Designing a nanobody against a Rhizobium radiobacter DUF6894 protein

The target is a DUF6894 domain-containing protein from Rhizobium radiobacter, possibly just one domain of it.

Target sequence: MPRYYFHVRDAEGLSVDFEGAEFACDDQACHEARQAAKEMLAEKILRDELLDSAQFEVVRADGALVARIPLMSVMRFRIAITQRFDDRD

Starting nanobody: QVQLQESGGGLVQAGGSLRLSCAASGTIFSNLAMGWYRQAPGKERELVAGIETSGRTTYADSVKSRFTISRDNAKNTVYLQMNSLKPEDTAVYYCAAVDTEETTPFYWGQGTQVTVSS

Computed backbone of the complex, before any changes:
């Protein structure tokens, strides 16, 4: 099975995945990267941490860049502004 | 192209030490994240240690506390200090690099043999 590396790029630079992992195909590697992104974002939300513009760079061992997956791209949301209704006289 | 040349391998008795060196050329060295990998006969290549451009390190559990990875940007060289060597450390050791300013695969050296006799 091909080996894939899941580097993370953000404003500070590239964090290298030195170990990688084996997957049957590119689609499975990308699916795993999207699942990992969900877990990373969930942890940041639970800890009230900044959600930055990090992305995975998924690279196959033969050198092919398979995908760039922004971590935020795995989220589904609709933006709304919270209204407070208080202190009416 | 990034070119990597390992040196410092050889035969050593169990409990001994070796220091591996990997000289890099063909790009700006300070942009390279560097790693050491090893492959024993009949086994898959495995990570030993990695060092980021920031100097942050990571180690395989099997070598933690015995091996130390370091870099000297002035000499374009990464090192692996191997202490308390065991026969199971016997392998071909490979230097690897990722150019963090590009989206590139790992570049690999030719390898250097380390043999630890009991």
């Amino acid at each position: 099975m091909p080996r894939y590396y899941f580097h993370v790029r953000d404003a500070e630079g590239l964090s290298v995945d030195f170990e990688g992992a084996e997957f049957a195909c590119d689609d499975q590697a990308c699916h795993e990267a999207r699942q990992a992104a969900k877990e990373m974002l969930a942890e940041k939300i639970l800890r009230d941490e900044l959600l930055d513009s990090a992305q995975f760079e998924v690279v196959r061992a033969d050198g092919a860049l398979v995908a760039r997956i922004p971590l935020m791209s795995v989220m589904r949301f609709r933006i709304a502004i919270t209204q407070r209704f208080d202190d009416r006289d | 192209q990034v070119q990597l040349q390992e040196s410092g391998g050889g035969l050593v008795q169990a409990g001994g030490s070796l220091r591996l060196s990997c000289a890099a050329s063909g790009t700006i060295f300070s942009n390279l994240a560097m790693g050491w990998y090893r492959q024993a006969p009949g086994k898959e290549r495995e990570l030993v240690a990695g060092i980021e451009t920031s100097g942050r390190t990571t180690y395989a559990d099997s070598v933690k506390s015995r091996f130390t990875i370091s870099r000297d940007n002035a000499k374009n060289t990464v090192y692996l200090q191997m202490n308390s060597l065991k026969p199971e450390d016997t392998a071909v050791y490979y230097c690897a690099a990722v150019d963090t300013e590009e989206t590139t695969p790992f570049y690999w050296g030719q390898g250097t043999q380390v043999t630890v006799s009991s």

The site combines strand residues, including Y5, H7, R9, L14 and V59, with loops bearing V16, F18, G63 and L65. The nanobody's framework and CDR2 gather around target F18, while CDR3 spreads from target L14 to L65. Numbering is sequential along each chain, not by an antibody scheme. All structures and binding outcomes here are computed rather than measured. Each mutant is compared with the parent sequence, the best design so far, and replaces it only by ranking higher.

1. M34L with T104G ranks higher and becomes the parent sequence. Before and after, binder residue 34 only grazes target F18, and residue 104 target V59, so these contacts do not explain the gain. Glycine may let CDR3 bend more comfortably.

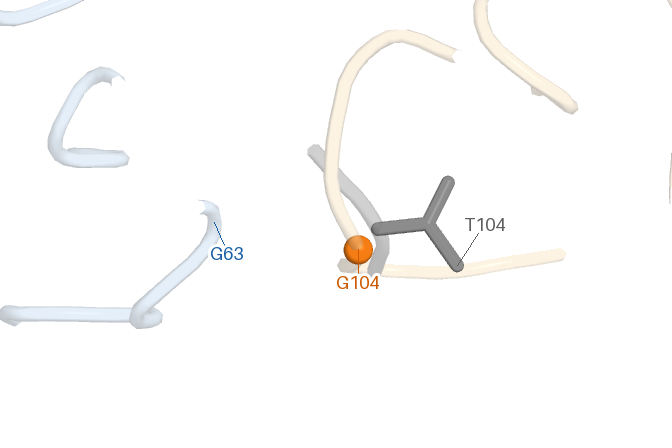
T104G is shown near target G63, with the old side chain gray, the new residue orange and the target blue. Here and below, any dashes link polar atoms that lie close in one sampled model; only those that persist from model to model count as bonds in the text.

2. With V98E and E102Y, computed binding drops sharply. Binder V98 lay against target V16, whereas E98 hydrogen-bonds to target H7. Y102 loses the backbone hydrogen bond to target R9, the pose shifts, and binder F106 leaves H7. Burying a carboxylate may cost more than the new bond repays.

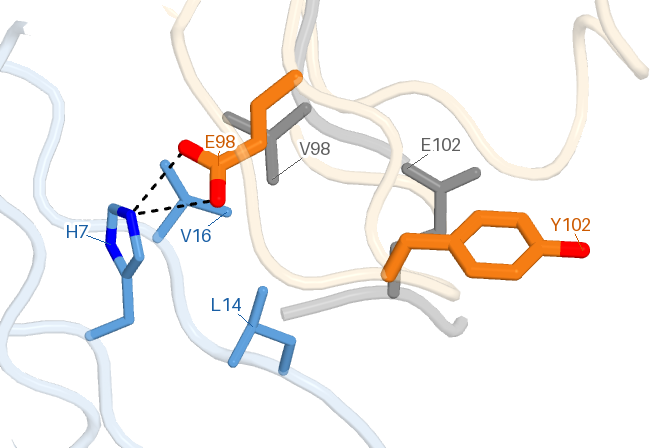
V98E and E102Y are shown with target H7, L14 and V16.

3. R56K plus F106H is predicted to be deleterious. Binder F106 spans target Y5, H7 and F18, but the smaller, more polar histidine keeps only Y5. That is the likelier cause, since neither residue at 56 makes a lasting contact here.

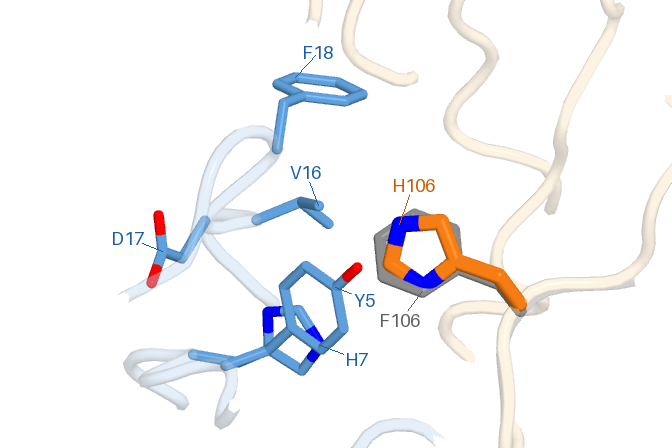
F106H is shown with target Y5, H7 and F18.

4. The E52D, R56A mutant ranks lower. Binder E52 hydrogen-bonds to the backbone of target V16 and rests on V16 and F18. Aspartate, one methylene shorter, loses all of this, suggesting that reach matters. Position 56 remains disengaged.

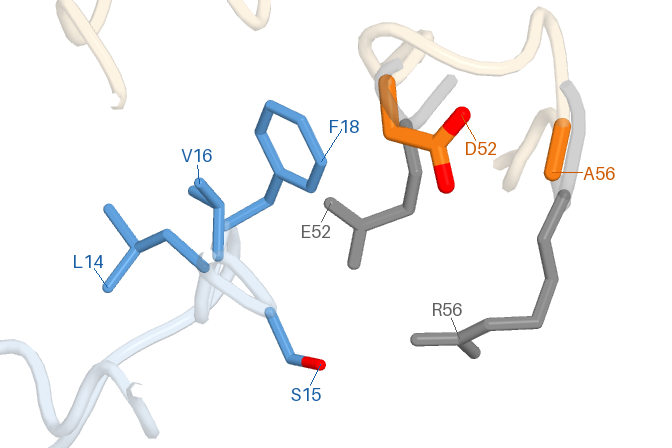
E52D and R56A are shown with target S15, V16 and F18.

5. Predicted binding is weaker with V98T and G104K. Binder T98 still meets target V16, but brings a hydroxyl to a nonpolar contact, and K104 finds no steady partner. Binder E102 loses its bond to target R9 while T103 gains one to target E57, hinting at a rearranged loop.

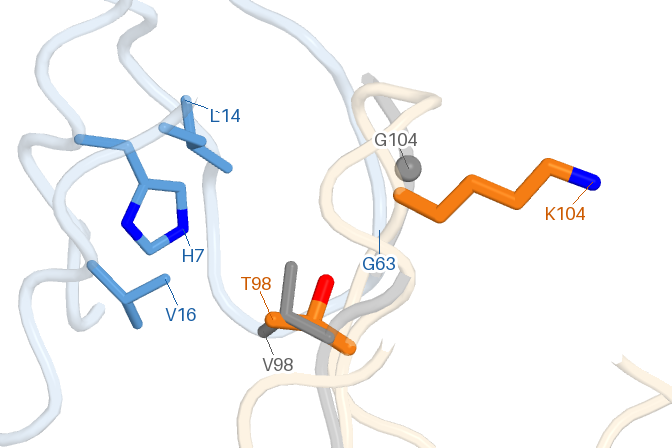
V98T and G104K are shown with target H7, V16 and G63.

6. G50Q with T103K is far less likely to bind, by the model. Binder G50 just brushed target F18, and T103 skimmed a patch including target R9, V59, L65 and R68. The mutant cannot be placed reliably, so crowding at F18 and repulsion from the arginines are only guesses.

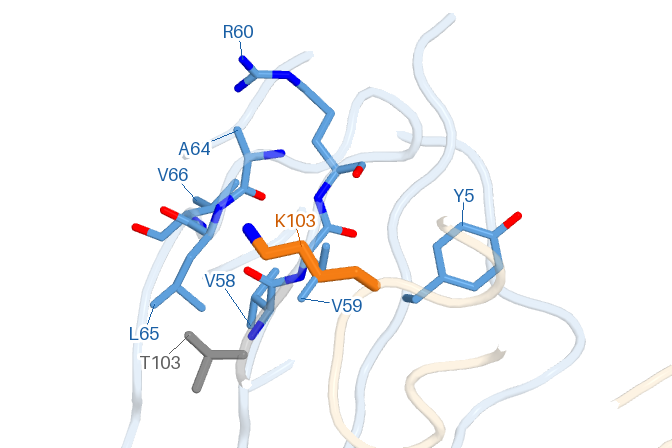
T103K is overlaid on the parent's pose near target V59 and L65.

7. V98I and F106W together are predicted to be neutral and are not kept. Binder I98 retains target V16 and adds H7, while W106 holds target Y5 and F18 and trades H7 for V16. Larger hydrophobic side chains seem to fit, although binder E102 loses its bond to target R9.

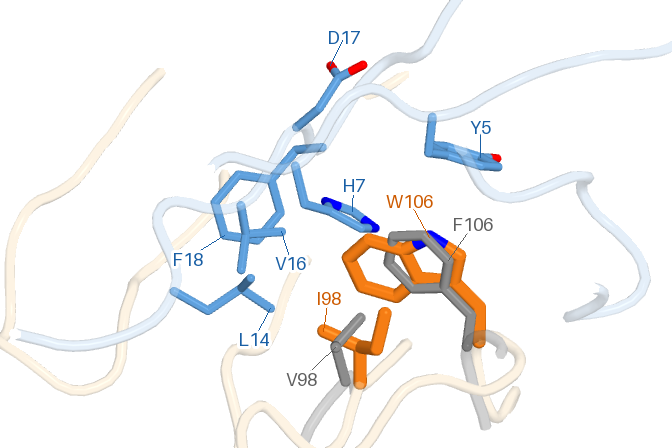
V98I and F106W are shown with target Y5, H7, V16 and F18.

8. L34R plus G50R ranks far lower. Both original residues lay at the edge of target F18, and the mutant has no dependable pose. Residue 34 normally points into the nanobody core, so arginine could disturb the fold, while position 50 may lack room.

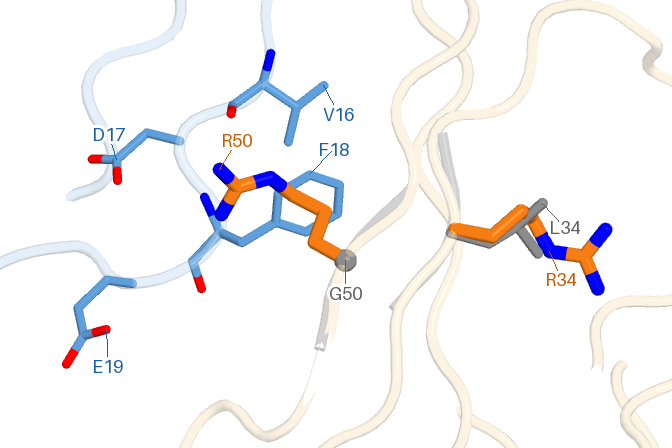
L34R and G50R are overlaid on the parent's pose near target V16 and F18.

9. Computed binding falls steeply with P105T and F106G. Binder P105 sat against target G63, which both new residues merely graze. Glycine also gives up the ring's contacts with target Y5, H7 and F18, probably the greater loss, though removing proline may loosen the loop too.

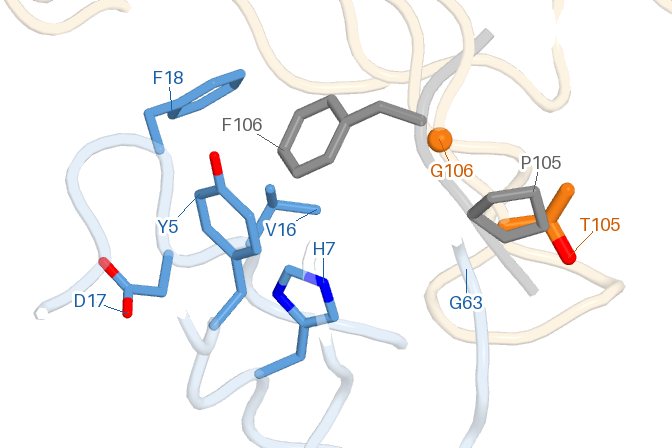
P105T and F106G are shown with target Y5, H7, F18 and G63.

10. E52D with T100Q gives weaker predicted binding. Binder Q100 preserves threonine's backbone bond to target R9 and its contact with L14. D52, however, loses target V16 and scarcely reaches F18, again pointing to the shortened side chain.

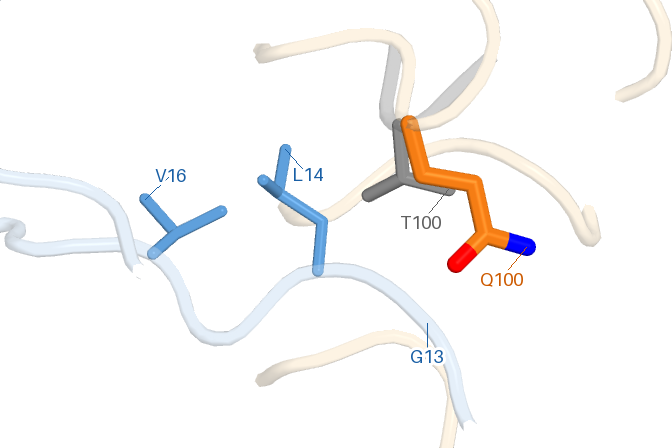
T100Q is shown with target G13, L14 and V16.

11. The swaps L34D and T100Y are predicted to be strongly deleterious. Binder Y100 keeps target R9 and L14, and residue 34 still grazes target F18, yet binder E52 loses its bond to target V16. A charge in the nanobody core may be unsettling the binding face.

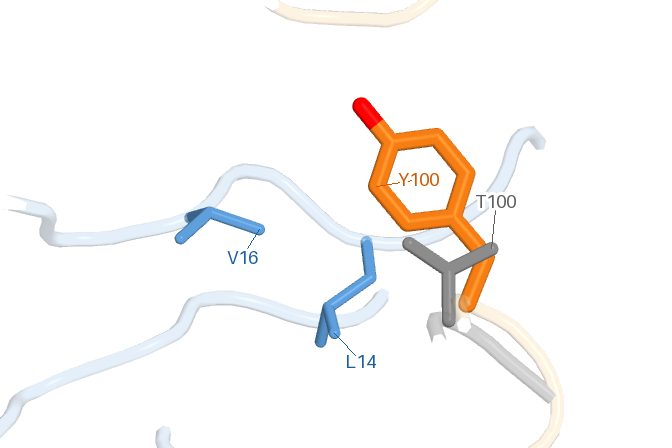
T100Y is shown with target L14 and V16.

12. L34T with G104L ranks much lower. Binder residue 34 keeps its marginal contact with target F18, but 104 loses its light touch on target V59, and E102 its bond to target R9. Poorer core packing or a strained CDR3 could be responsible.

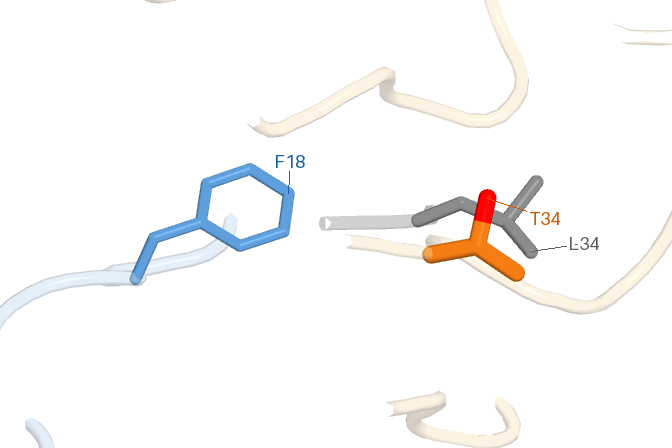
L34T is shown with target F18.

13. With T100Y and E102N, computed binding goes down. Binder Y100 retains target R9 and L14 and adds G13. N102 loses the backbone bond to R9, while binder T103 gains a bond to target E57. These mixed changes leave the cause unclear.

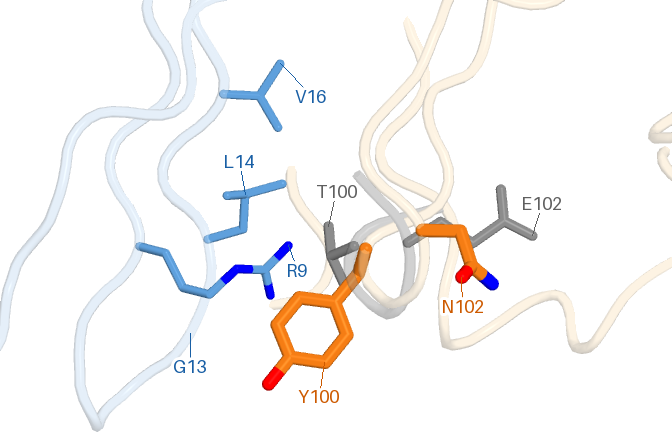
T100Y and E102N are shown with target R9, G13 and L14.

14. G35L plus E52R makes predicted binding much weaker. Binder L35 presses against target F18, which glycine hardly reached, and R52 keeps F18 and the bond to target V16, though not the packing on V16. The contacts explain little, but added bulk or positive charge may be poorly accommodated.

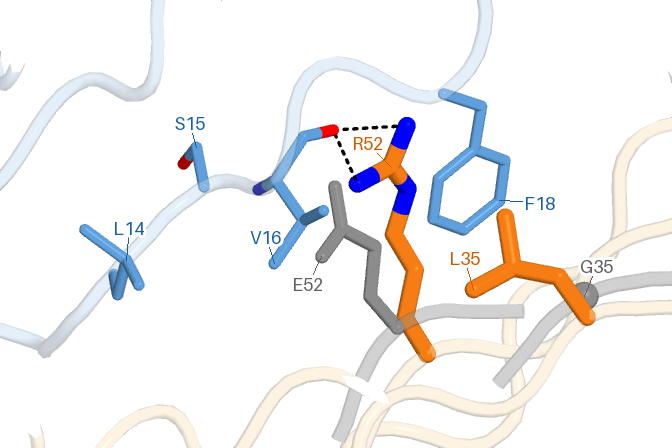
G35L and E52R are shown with target S15, V16 and F18.

15. The E52Q, E102Y mutant is more likely to bind, by the model, and both swaps carry forward. Binder Q52 keeps glutamate's contacts and adds target S15, suggesting that the same reach without charge suits this spot. Y102 retains the backbone bond to target R9. Binder A33 gains target F18, and binder T103 bonds to target E57. Neither swap is isolated, but tolerance of Y102 here implicates V98E in mutant 2.

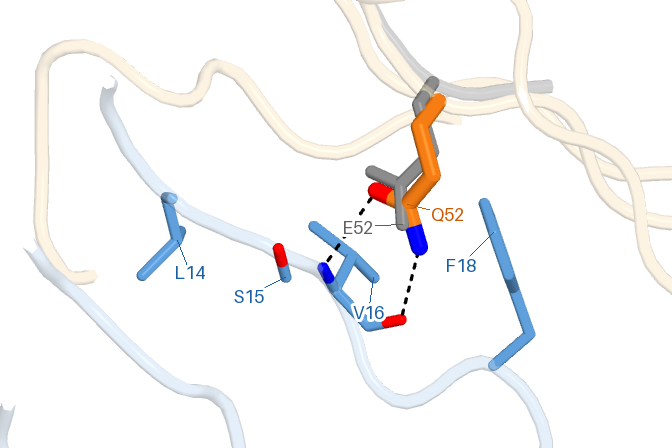
E52Q is shown with target S15, V16 and F18.

16. S54T and T100A leave computed binding about level and are dropped. Binder residue 54 has no lasting contact either way, and alanine keeps target R9 and L14, as a backbone bond needs no particular side chain. Binder F106 loses contact with target V16 at little apparent cost.

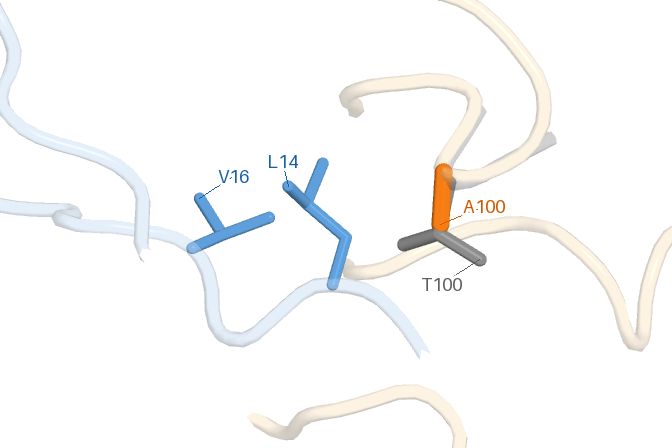
T100A is shown with target L14 and V16.

17. V98Y with T103V is predicted to be beneficial and is kept. Where binder V98 met only target V16, tyrosine covers H7, L14 and V16. V103 gives up hydrogen bonds to target E57 and R68, keeping L65 and adding V59. Binder Y102 loses its bond to target R9, and binder L47 leaves target E19. Broader nonpolar packing seems to outweigh these losses.

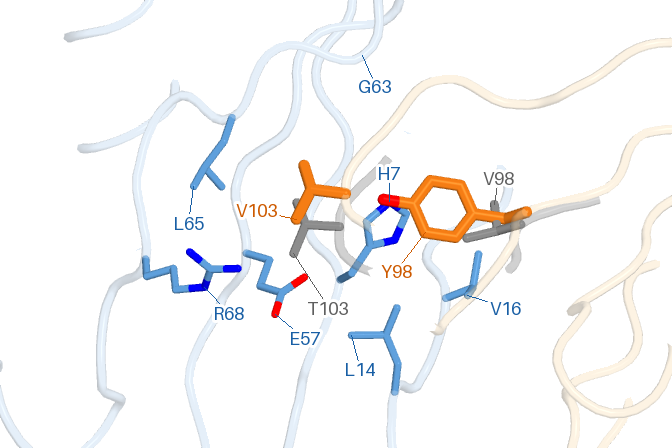
V98Y and T103V are shown with target H7, L14, V16, E57, L65 and R68.

The best design is mutant 17, carrying M34L, E52Q, V98Y, E102Y, T103V and T104G. It ranks far above the start, with a confidently predicted interface.

Final nanobody: QVQLQESGGGLVQAGGSLRLSCAASGTIFSNLALGWYRQAPGKERELVAGIQTSGRTTYADSVKSRFTISRDNAKNTVYLQMNSLKPEDTAVYYCAAYDTEYVGPFYWGQGTQVTVSS

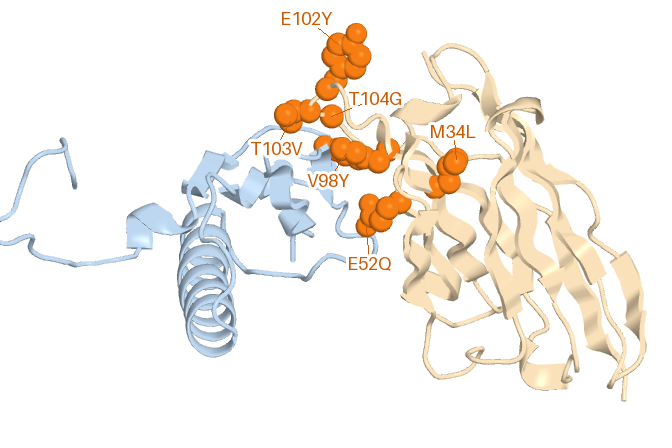
The final complex has the target in pale blue, the nanobody in pale orange and the changed side chains as orange spheres.

The predictions favor a binder that encloses target V16 and F18 and covers the neighboring strands with largely nonpolar side chains. In CDR3, that means aromatic rings at 98 and 106, valine at 103 against target V59 and L65, and P105 against target G63. Binder residue 100 bonds to target R9 through its backbone, and alanine suffices there. Position 52 does best with glutamine, long enough to reach the target V16 backbone. Binder A33, Y37 and L47 surround target F18, with Y37 bonding to its backbone, and binder R56 ends up bonded to target S15.

Because the swaps come in pairs, individual preferences remain inferences. The predictions favor leucine at binder position 34 and glycine at 35, 50 and 104. They argue against polar or charged residues at 34, aspartate or arginine at 52, glutamate or threonine at 98, lysine at 103, and histidine or glycine at 106.